Designing a minibinder against ubiquitinyl hydrolase 1 from Galdieria

This site on ubiquitinyl hydrolase 1 from Galdieria mixes aromatic side chains with charged groups and exposed backbone. A binder has to cover the greasy surface without leaving polar atoms stranded, with neither water nor a partner. Here a helical minibinder of 78 residues meets that problem mainly with its third helix. The structures are computed, and so is every verdict on binding; nothing is measured.

Target sequence, possibly one domain of the protein: MVYHETQKFQYCAIHAVNALLGYAAFTVQDFEQVAKQLGKETGYVGQPYRSLLGLGDYDVNVIGRILQCKGLEIEWQDKRVTPQLERFHEPHIVGLLINVYIRRWWRFWGSSRHWSTIKLIQDKYYWLDSFNQSPIVWTEPCCVEHYLQQLLLQDGELLWIKQIEQDRSLHSCNRWV

Starting binder: QEELVKMFKELLEEIKKNGPKDFEKYYKEFSEIYYRLIDEAKESNSYPVYDLVFDFYQFLYDFDEYYEYYEEEKKLNQ

Co-folded model of the target and the binder:
């Protein structure tokens, strides 16, 4: 079953993570608590929600800590390497979080990056973005590969979400159901 | 499809001439083009059409975010 949350701009990281997990696993309060804790641990004062890399509403470190609660970890896609769609079929791979760079047309300042999710479900690739009214389905793998390459060329980021090795040895197929 | 791109360019020129008035009208029209283009991309499996989907997505995202900023400013000035 494909799970998709909609909200245009606020909390896109939360919606992307819940879409990845296939249910409403986390709330705004969960992310806020983790952001505050990370601020204390790093001595970061003021705006713990700001991305150190300019990656949208929540710092990638917040997302990483949240995913650890479910036994998951982030693997950054090497931009020098063409993304391999075969990775979606690996048993320890849950899916792909993407960070999209949004070009400014009308505003002068501010971060314009957005989190969303790509998942392989029953041999179909789903783009699960809270801005979109419904999931977008790619029917041809080559079109997905092309999209990911264009995203990287336009300063986007790809984060493979995978089962932590310990959990993989215990639960090879059902790590999020 | 070239027809959807033409509609988009015409709407964009209208906004440039008339300013950002009638945001809801333009958003609905741009959004309609975007979702029709998604359907076209699924039928054609064409790289140029998917590239247009991505461009429209980025434009719509920025346009809608600008509109929400405008609406928040209007509430604060009431």
């Amino acid at each position: 079953m494909v799970y998709h949350e909609t909200q245009k701009f606020q909390y896109c990281a939360i919606h992307a993570v819940n879409a990845l997990l296939g249910y409403a696993a986390f709330t705004v309060q969960d992310f806020e608590q983790v952001a505050k804790q990370l601020g204390k641990e790093t001595g970061y004062v003021g705006q713990p929600y700001r991305s150190l890399l300019g990656l949208g509403d929540y710092d990638v470190n917040v997302i990483g800590r949240i995913l650890q609660c479910k036994g998951l970890e982030i693997e950054w896609q090497d931009k020098r390497v063409t993304p391999q769609l075969e990775r979606f079929h690996e048993p320890h791979i849950v899916g792909l979080l993407i960070n999209v760079y949004i070009r400014r047309w009308w505003r002068f300042w501010g971060s314009s990056r957005h989190w969303s999710t790509i998942k392989l479900i029953q041999d179909k690739y789903y783009w699960l973005d809270s801005f979109n009214q419904s999931p977008i389905v790619w029917t041809e793998p080559c079109c997905v590969e092309h999209y990911l390459q264009q995203l990287l060329l336009q300063d986007g980021e790809l984060l493979w979400i995978k089962q932590i090795e310990q959990d993989r040895s215990l639960h090879s197929c059902n790590r999020w159901v | 499809q070239e027809e959807l791109v033409k509609m988009f360019k015409e709407l964009l020129e209208e906004i440039k001439k008339n300013g950002p008035k009638d945001f809801e009208k333009y958003y609905k029209e741009f959004s309609e083009i975007y979702y029709r283009l998604i359907d076209e991309a699924k039928e054609s499996n064409s790289y140029p059409v998917y590239d247009l989907v991505f461009d429209f997505y980025q434009f719509l995202y920025d346009f809608d975010e600008y509109y929400e900023y405008y609406e928040e400013e209007k509430k604060l000035n009431q």

Each mutant is compared with the parent sequence, meaning the best design up to that point. All edits are in the binder. Three-letter residue names refer to the target unless marked as the binder's.

1. Tyrosine 50 to alanine and tyrosine 66 to tryptophan, both in helix 3, give a mutant that ranks worse. In the parent, the tyrosines rest against Trp138 and Cys143, and against Trp106, respectively. The mutant cannot be placed reliably on the target. Losing the ring at 50 is a plausible cause, though the bulkier ring at 66 may contribute. Neither edit is kept.

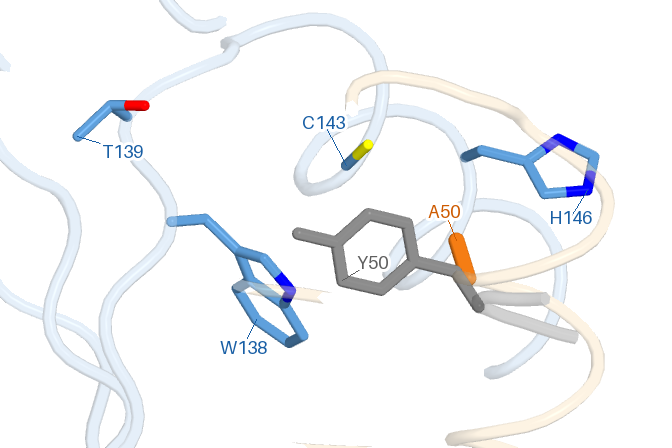
Tyrosine 50 to alanine beside Trp138, Cys143 and His146, with the old side chain gray, the new one orange and the target's residues blue. The close-ups each come from a single predicted structure, whose polar contacts are dashed; the text counts only contacts that most of the models share.

2. Tyrosine 35 to glutamine in helix 2, with tyrosine 66 to phenylalanine and glutamate 68 to phenylalanine in helix 3, leaves predicted affinity about level. Position 35 gives up its hold on Gln133, including a backbone hydrogen bond, and the binder's Phe59 loses Trp106. The new rings keep the existing contacts with Trp106 and Phe9. The Gln133 bond appears dispensable here, and the parent stands.

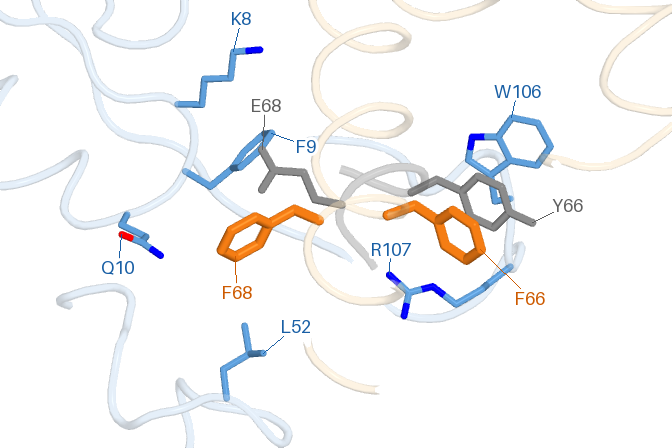
Glutamate 68 to phenylalanine and tyrosine 66 to phenylalanine, with Lys8, Phe9, Trp106 and Arg107.

3. With tyrosine 47 to leucine and tyrosine 57 to phenylalanine, both in helix 3, predicted affinity is higher. The leucine retains Cys143 and His146 but lets go of Cys142. Position 57 loses its hydrogen bond to Asp129 and exchanges Val100 for His114, while still lying against Trp127, Asp129 and Phe131. A plain ring may suit this largely aromatic patch, although either edit could explain the gain. Both enter the parent sequence.

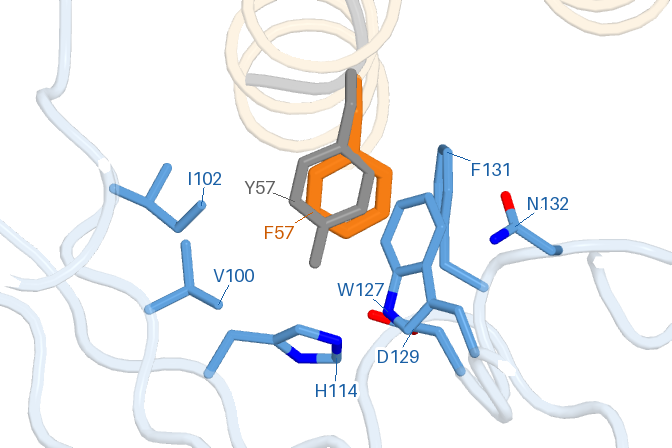
Tyrosine 57 to phenylalanine among Val100, His114, Trp127, Asp129 and Phe131.

4. Lysine 42 to glutamine in helix 2, plus phenylalanine 63 to valine and tyrosine 69 to glutamate in helix 3, makes a better predicted binder. The lysine only grazes Val137, whereas the glutamine hydrogen-bonds to its backbone. The valine still reaches Trp106. Position 69 trades contact with Leu53 for salt bridges to Arg104 and Arg107, while the binder's Asp62 stops leaning on Arg104. The new polar pairings probably help, and all three edits are carried forward.

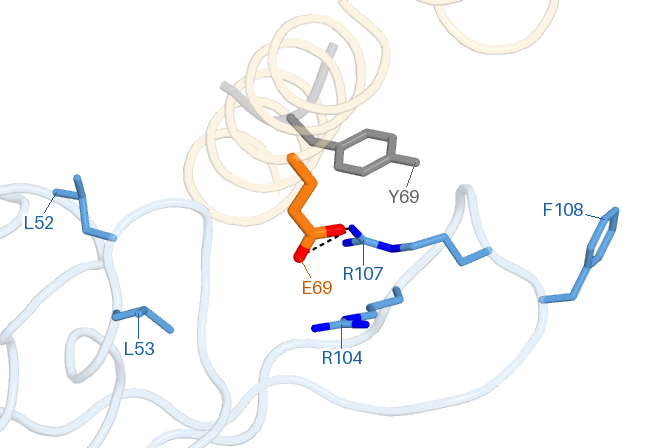
Tyrosine 69 to glutamate, with Leu53, Arg104 and Arg107.

5. The mutant with phenylalanine 54 to glutamine, tyrosine 66 to arginine and glutamate 68 to phenylalanine, all in helix 3, scores below the parent. The binder shifts on the target. Position 54 leaves Trp127, Trp138 and Tyr147 for a hydrogen bond to the Tyr101 backbone, 66 loses Trp106 and Arg107, and 68 moves from Phe9 to Thr6 and Leu55. Despite new contacts from the binder's Pro20 and Asp62, the lost aromatic packing seems to dominate. The edits are dropped.

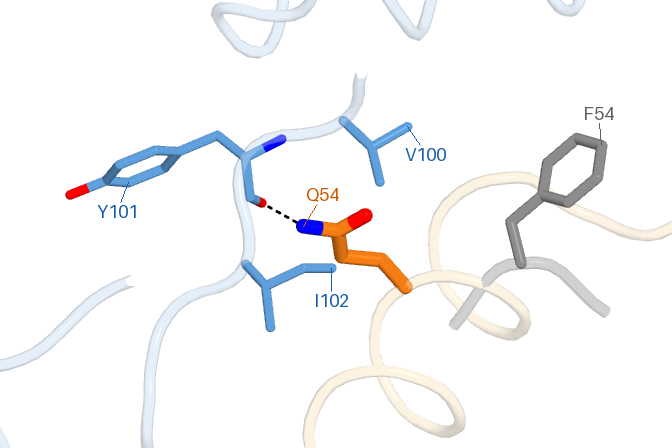
Phenylalanine 54 to glutamine near Val100, Tyr101 and Ile102, with the old binder laid onto the new pose.

6. For tyrosine 34 to phenylalanine in helix 2, with phenylalanine 54 to tyrosine and glutamate 68 to isoleucine in helix 3, the predicted effect is strongly negative. No dependable complex emerges. The edits remove the hydroxyl that bonds to Asn132, add one where the parent meets Trp127, Trp138 and Tyr147, and alter a contact with Phe9. That aromatic cluster may accept polar groups poorly, but the causes cannot be separated. The parent is retained.

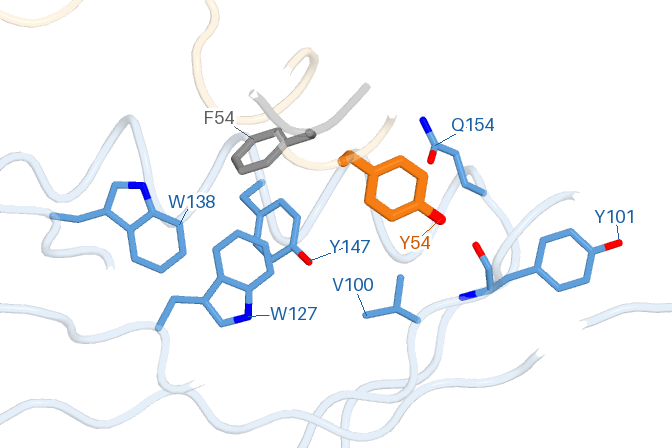
Phenylalanine 54 to tyrosine near Trp127, Trp138 and Tyr147, with the mutant laid onto the parent's pose.

7. Glutamine 42 to tyrosine in helix 2, together with phenylalanine 57 to asparagine and tyrosine 61 to lysine in helix 3, ranks far worse. Its placement on the target is uncertain. In the parent, 42 bonds to the Val137 backbone, and the rings at 57 and 61 share His114 and Phe131, with 61 also covering Phe9 and Ile102. Replacing both rings with polar side chains probably strips the centre of the interface. Nothing is kept.

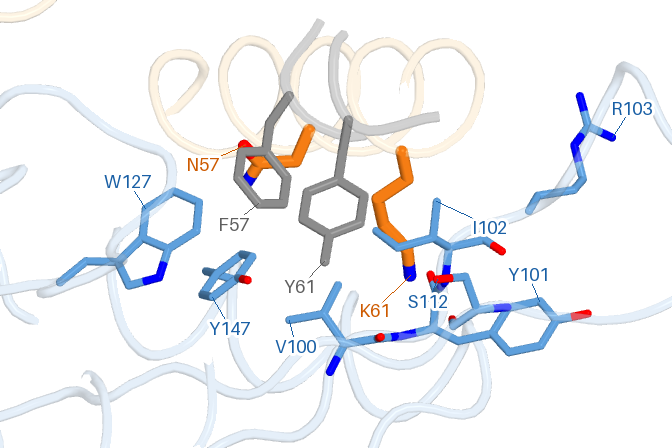
Phenylalanine 57 to asparagine and tyrosine 61 to lysine near Val100, Ile102 and Trp127, with the mutant laid onto the parent's pose.

8. Tyrosine 35 to histidine in helix 2 and aspartate 62 to valine in helix 3 have little predicted effect. The histidine merely brushes Gln133. Position 62 exchanges a hydrogen bond to the Trp105 backbone and a salt bridge with Arg107 for nonpolar contact with Trp105 and Trp106. The binder's Val63 gains Trp105, and its Gln58 loses a bond to the Tyr101 backbone. Gains and losses may cancel, and the parent stays.

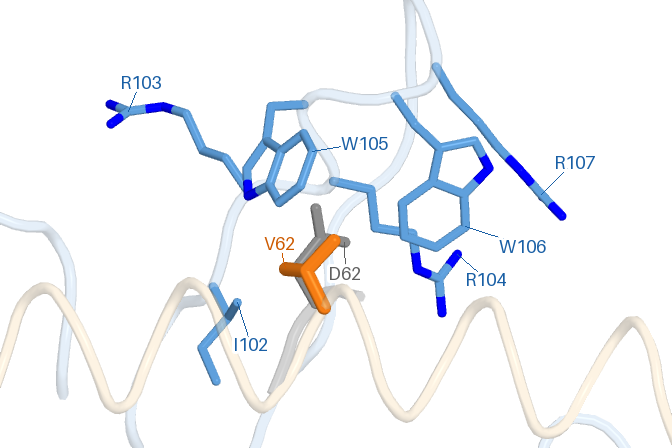
Aspartate 62 to valine beside Arg104, Trp105, Trp106 and Arg107.

9. After leucine 47 to methionine and aspartate 64 to alanine, both in helix 3, the mutant ranks about the same. The methionine keeps His146 and swaps Cys143 for Cys142. The alanine still meets Phe9 but forfeits the salt bridge with Lys8. Elsewhere the binder gains hydrogen bonds to Thr139 and the Val137 backbone, and contact with Arg104. The salt bridge thus looks replaceable, but neither edit is adopted.

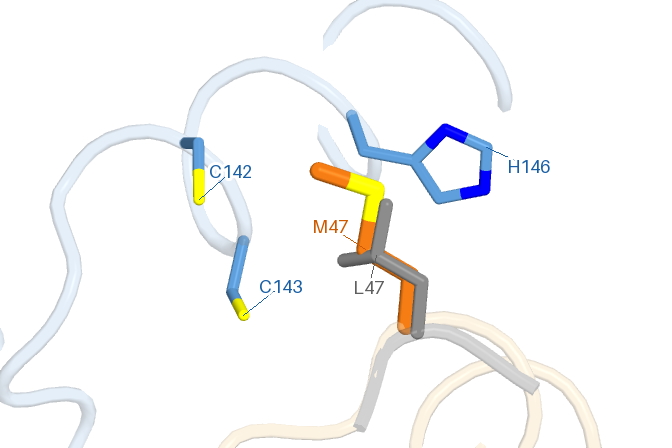
Leucine 47 to methionine, with Cys142, Cys143 and His146.

10. Predicted affinity is much lower with phenylalanine 57 to asparagine, leucine 60 to isoleucine and glutamate 72 to aspartate, all in helix 3. Of His114, Trp127, Asp129 and Phe131, position 57 retains only Trp127. Position 60 keeps Phe131, and 72 has no lasting contact in either form. The binder's Glu68 loses Phe9, while hydrogen bonds appear to Gln154 and Asp129. The missing ring at 57 is the likeliest cause, and the mutant is discarded.

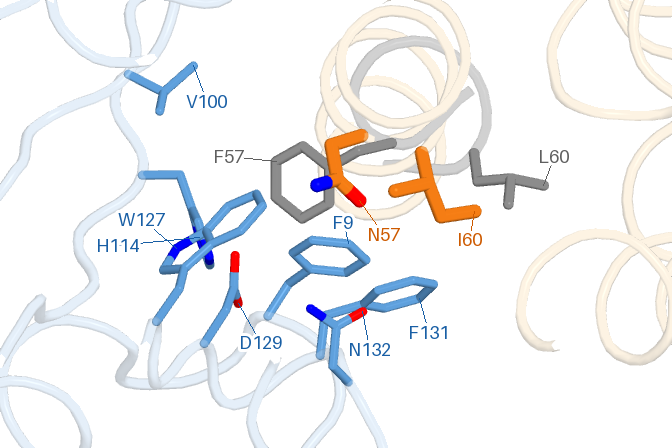
Phenylalanine 57 to asparagine and leucine 60 to isoleucine, with His114, Trp127, Asp129 and Phe131.

11. Tyrosine 35 to phenylalanine and glutamine 42 to lysine in helix 2, with glutamate 68 to aspartate in helix 3, yield a far poorer predicted binder. The model finds no trustworthy arrangement. In the parent, 35 and 42 bond to the backbones of Gln133 and Val137, and 68 touches Phe9. Earlier designs manage without either one of these bonds, so the contacts do not readily explain so large a fall. The parent is unchanged.

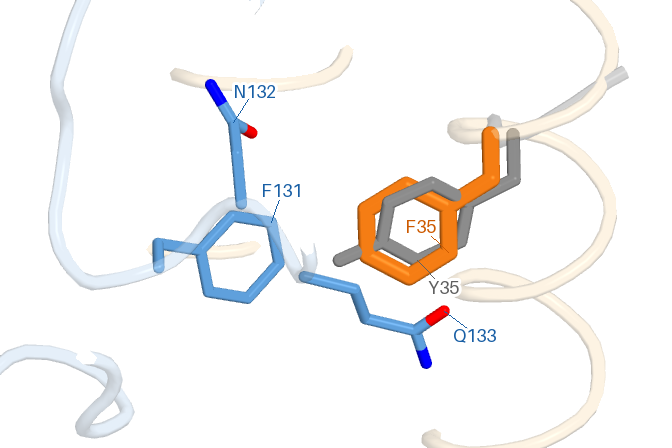
Tyrosine 35 to phenylalanine beside Phe131, Asn132 and Gln133.

12. Combining leucine 12 to isoleucine in helix 1 with leucine 47 to asparagine and tyrosine 50 to histidine in helix 3 ranks much worse. The binding mode is unresolved. In the parent, 12 hardly reaches Trp106, whereas 47 and 50 together cover Trp138, Cys143 and His146. More polar side chains over that patch are the likelier problem. These edits are set aside.

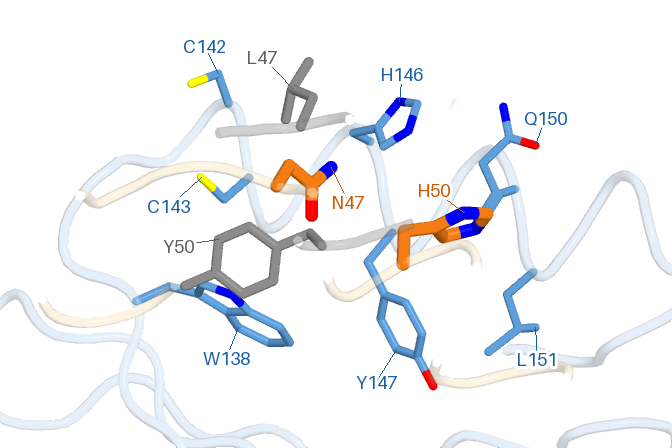
Tyrosine 50 to histidine and leucine 47 to asparagine, with Trp138, Cys143 and His146.

13. A mutant carrying tyrosine 61 to phenylalanine and valine 63 to leucine, both in helix 3, scores level with the parent. The ring at 61 keeps Phe9, Ile102, His114 and Phe131 but loses its hydrogen bond to His114. The leucine only skims Trp106, which the binder's Asp62 now touches, and the binder's Gln58 bonds to Gln154. At 61 the ring seems to matter more than the hydroxyl. The parent remains.

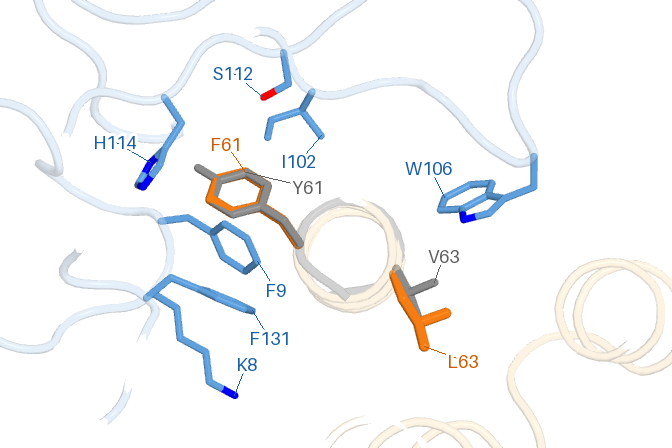
Tyrosine 61 to phenylalanine and valine 63 to leucine, with Phe9, Ile102, Trp106, His114 and Phe131.

14. For asparagine 45 to glutamine, in the loop before helix 3, plus tyrosine 50 to phenylalanine and aspartate 62 to alanine within that helix, the predicted effect is positive. The asparagine touches only Glu140. The longer glutamine lies along Trp138, Thr139 and Glu140, bonding to the backbones of Val137, Thr139 and Glu140 and to the Thr139 side chain. Position 50 keeps Trp138 and Cys143, and 62 trades its polar links to Trp105 and Arg107 for contact with Trp106. The glutamine's network is a plausible source of the gain, though it is not tested alone. All three edits join the parent sequence.

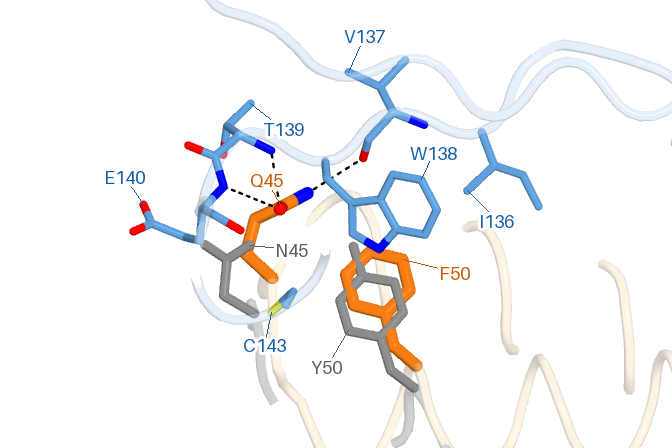
Asparagine 45 to glutamine and tyrosine 50 to phenylalanine, with Val137, Trp138, Thr139, Glu140 and Cys143.

15. Tyrosine 34 to phenylalanine in helix 2, with aspartate 51 to glutamate and leucine 76 to isoleucine in helix 3, gives lower predicted affinity. Position 34 loses its hydrogen bond to Asn132 and nearly all contact with it. Position 51 still bonds to His146, and 76 stays clear of the target. The binder's Phe57 and Tyr61 rearrange, with 57 losing His114 and 61 bonding to Asp129 instead of His114, and the Gln133 backbone bond disappears. The hydroxyl at 34 may help hold this region in register. The edits are not kept.

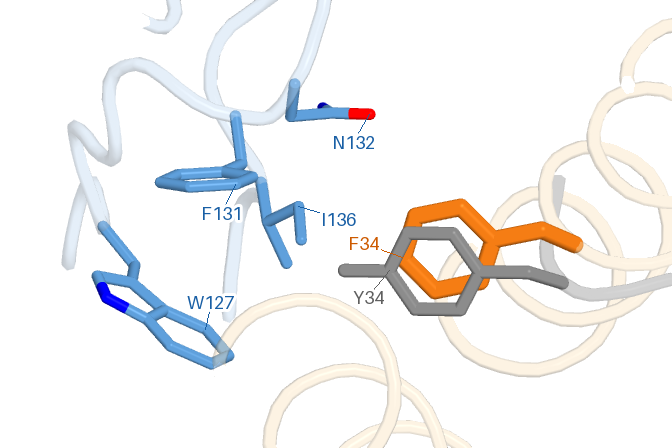
Tyrosine 34 to phenylalanine near Trp127, Phe131, Asn132 and Ile136.

16. Leucine 47 to histidine and tyrosine 66 to isoleucine, both in helix 3, produce a poorer predicted binder. Position 47 adds Cys143 to His146, and 66 adds Arg104 and Arg107 to Trp106, so lost contacts do not explain the result. Histidine's polarity, or the weaker helix preference of a beta-branched isoleucine, might. The parent carries on.

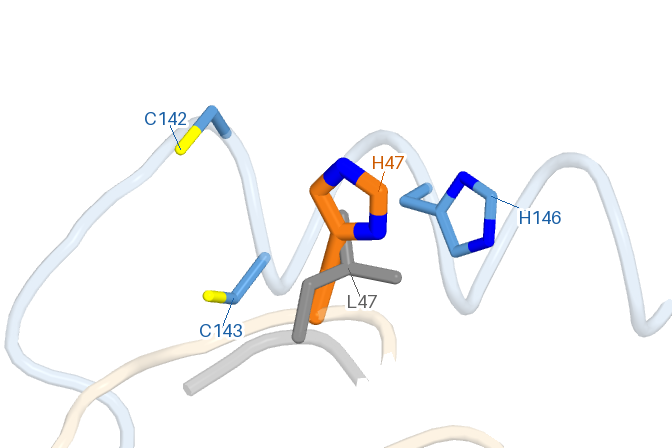
Leucine 47 to histidine beside Cys142, Cys143 and His146.

17. Asparagine 18 to glutamine in the loop after helix 1, with leucine 47 to phenylalanine and tyrosine 66 to valine in helix 3, scores far below the parent. Position 18 loses a faint contact with Trp105, while 47 gains Cys142 and Cys143 and 66 gains Arg104. However, the backbone bonds to Gln133 and from the binder's Gln45 to Val137 vanish, and its Phe54 leaves Trp127 for Gln154. Local gains may come at the expense of the overall fit. The mutant is dropped.

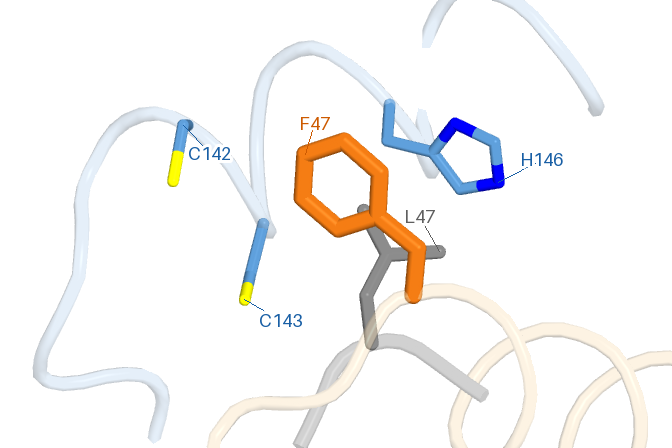
Leucine 47 to phenylalanine, with Cys142, Cys143 and His146.

18. With phenylalanine 50 to leucine, phenylalanine 57 to leucine and phenylalanine 59 to tyrosine, all in helix 3, predicted affinity is far lower. Position 50 keeps Trp138 and Cys143, but 57 loses His114 and Asp129, and 59 comes away from Trp105. The binder's Gln45 loses contacts with Thr139, and its Tyr35 switches backbone partner from Gln133 to Phe131. Leucine is greasy but probably cannot stand in for a broad, flat ring here. The parent is kept.

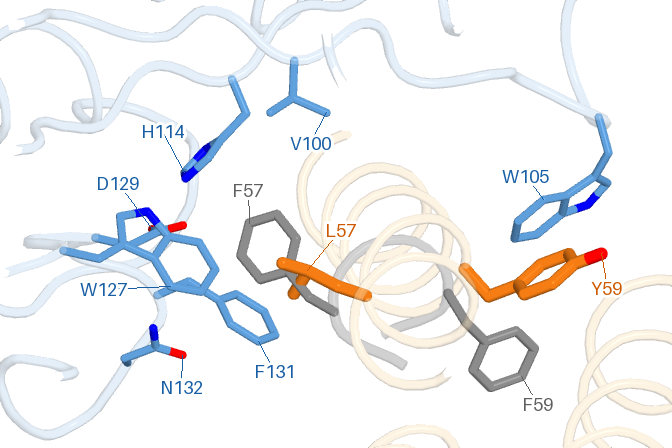
Phenylalanine 57 to leucine and phenylalanine 59 to tyrosine, with Trp105, His114, Trp127, Asp129 and Phe131.

The best design overall is mutant 14, which accumulates the edits of mutants 3, 4 and 14. It ranks far better than the starting binder, and its interface is predicted with confidence.

Final binder: QEELVKMFKELLEEIKKNGPKDFEKYYKEFSEIYYRLIDEAQESQSLPVFDLVFDFFQFLYAVDEYYEEYEEEKKLNQ

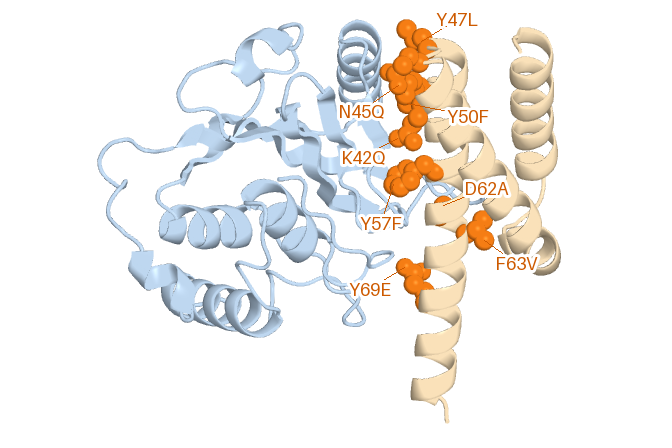
The whole final complex, with the target pale blue, the binder pale orange and the side chains that differ from the start as orange spheres.

The predictions favor an aromatic stripe along the binder's helix 3: phenylalanine at 50 against Trp138 and Cys143, at 54 against Trp127, Trp138 and Tyr147, and at 57 against His114, Trp127 and Phe131. Tyrosine or phenylalanine at 61 extends the stripe to Phe9 and Ile102. Leucine or methionine suits 47, next to His146. Near Trp105 and Trp106, the favored design has rings at 59 and 66 and small nonpolar residues at 62 and 63.

Around this core, the predictions favor glutamines at 42 and 45 for the backbone from Val137 to Glu140, tyrosine at 34 for Asn132, and glutamate at 69 for Arg104 and Arg107. They disfavor smaller or more polar replacements in the stripe, loss of the hydroxyl at 34 and loss of the ring at 66. Since every mutant combines edits, these preferences are inferences, best supported where a pattern recurs, as with the need for a ring at 57.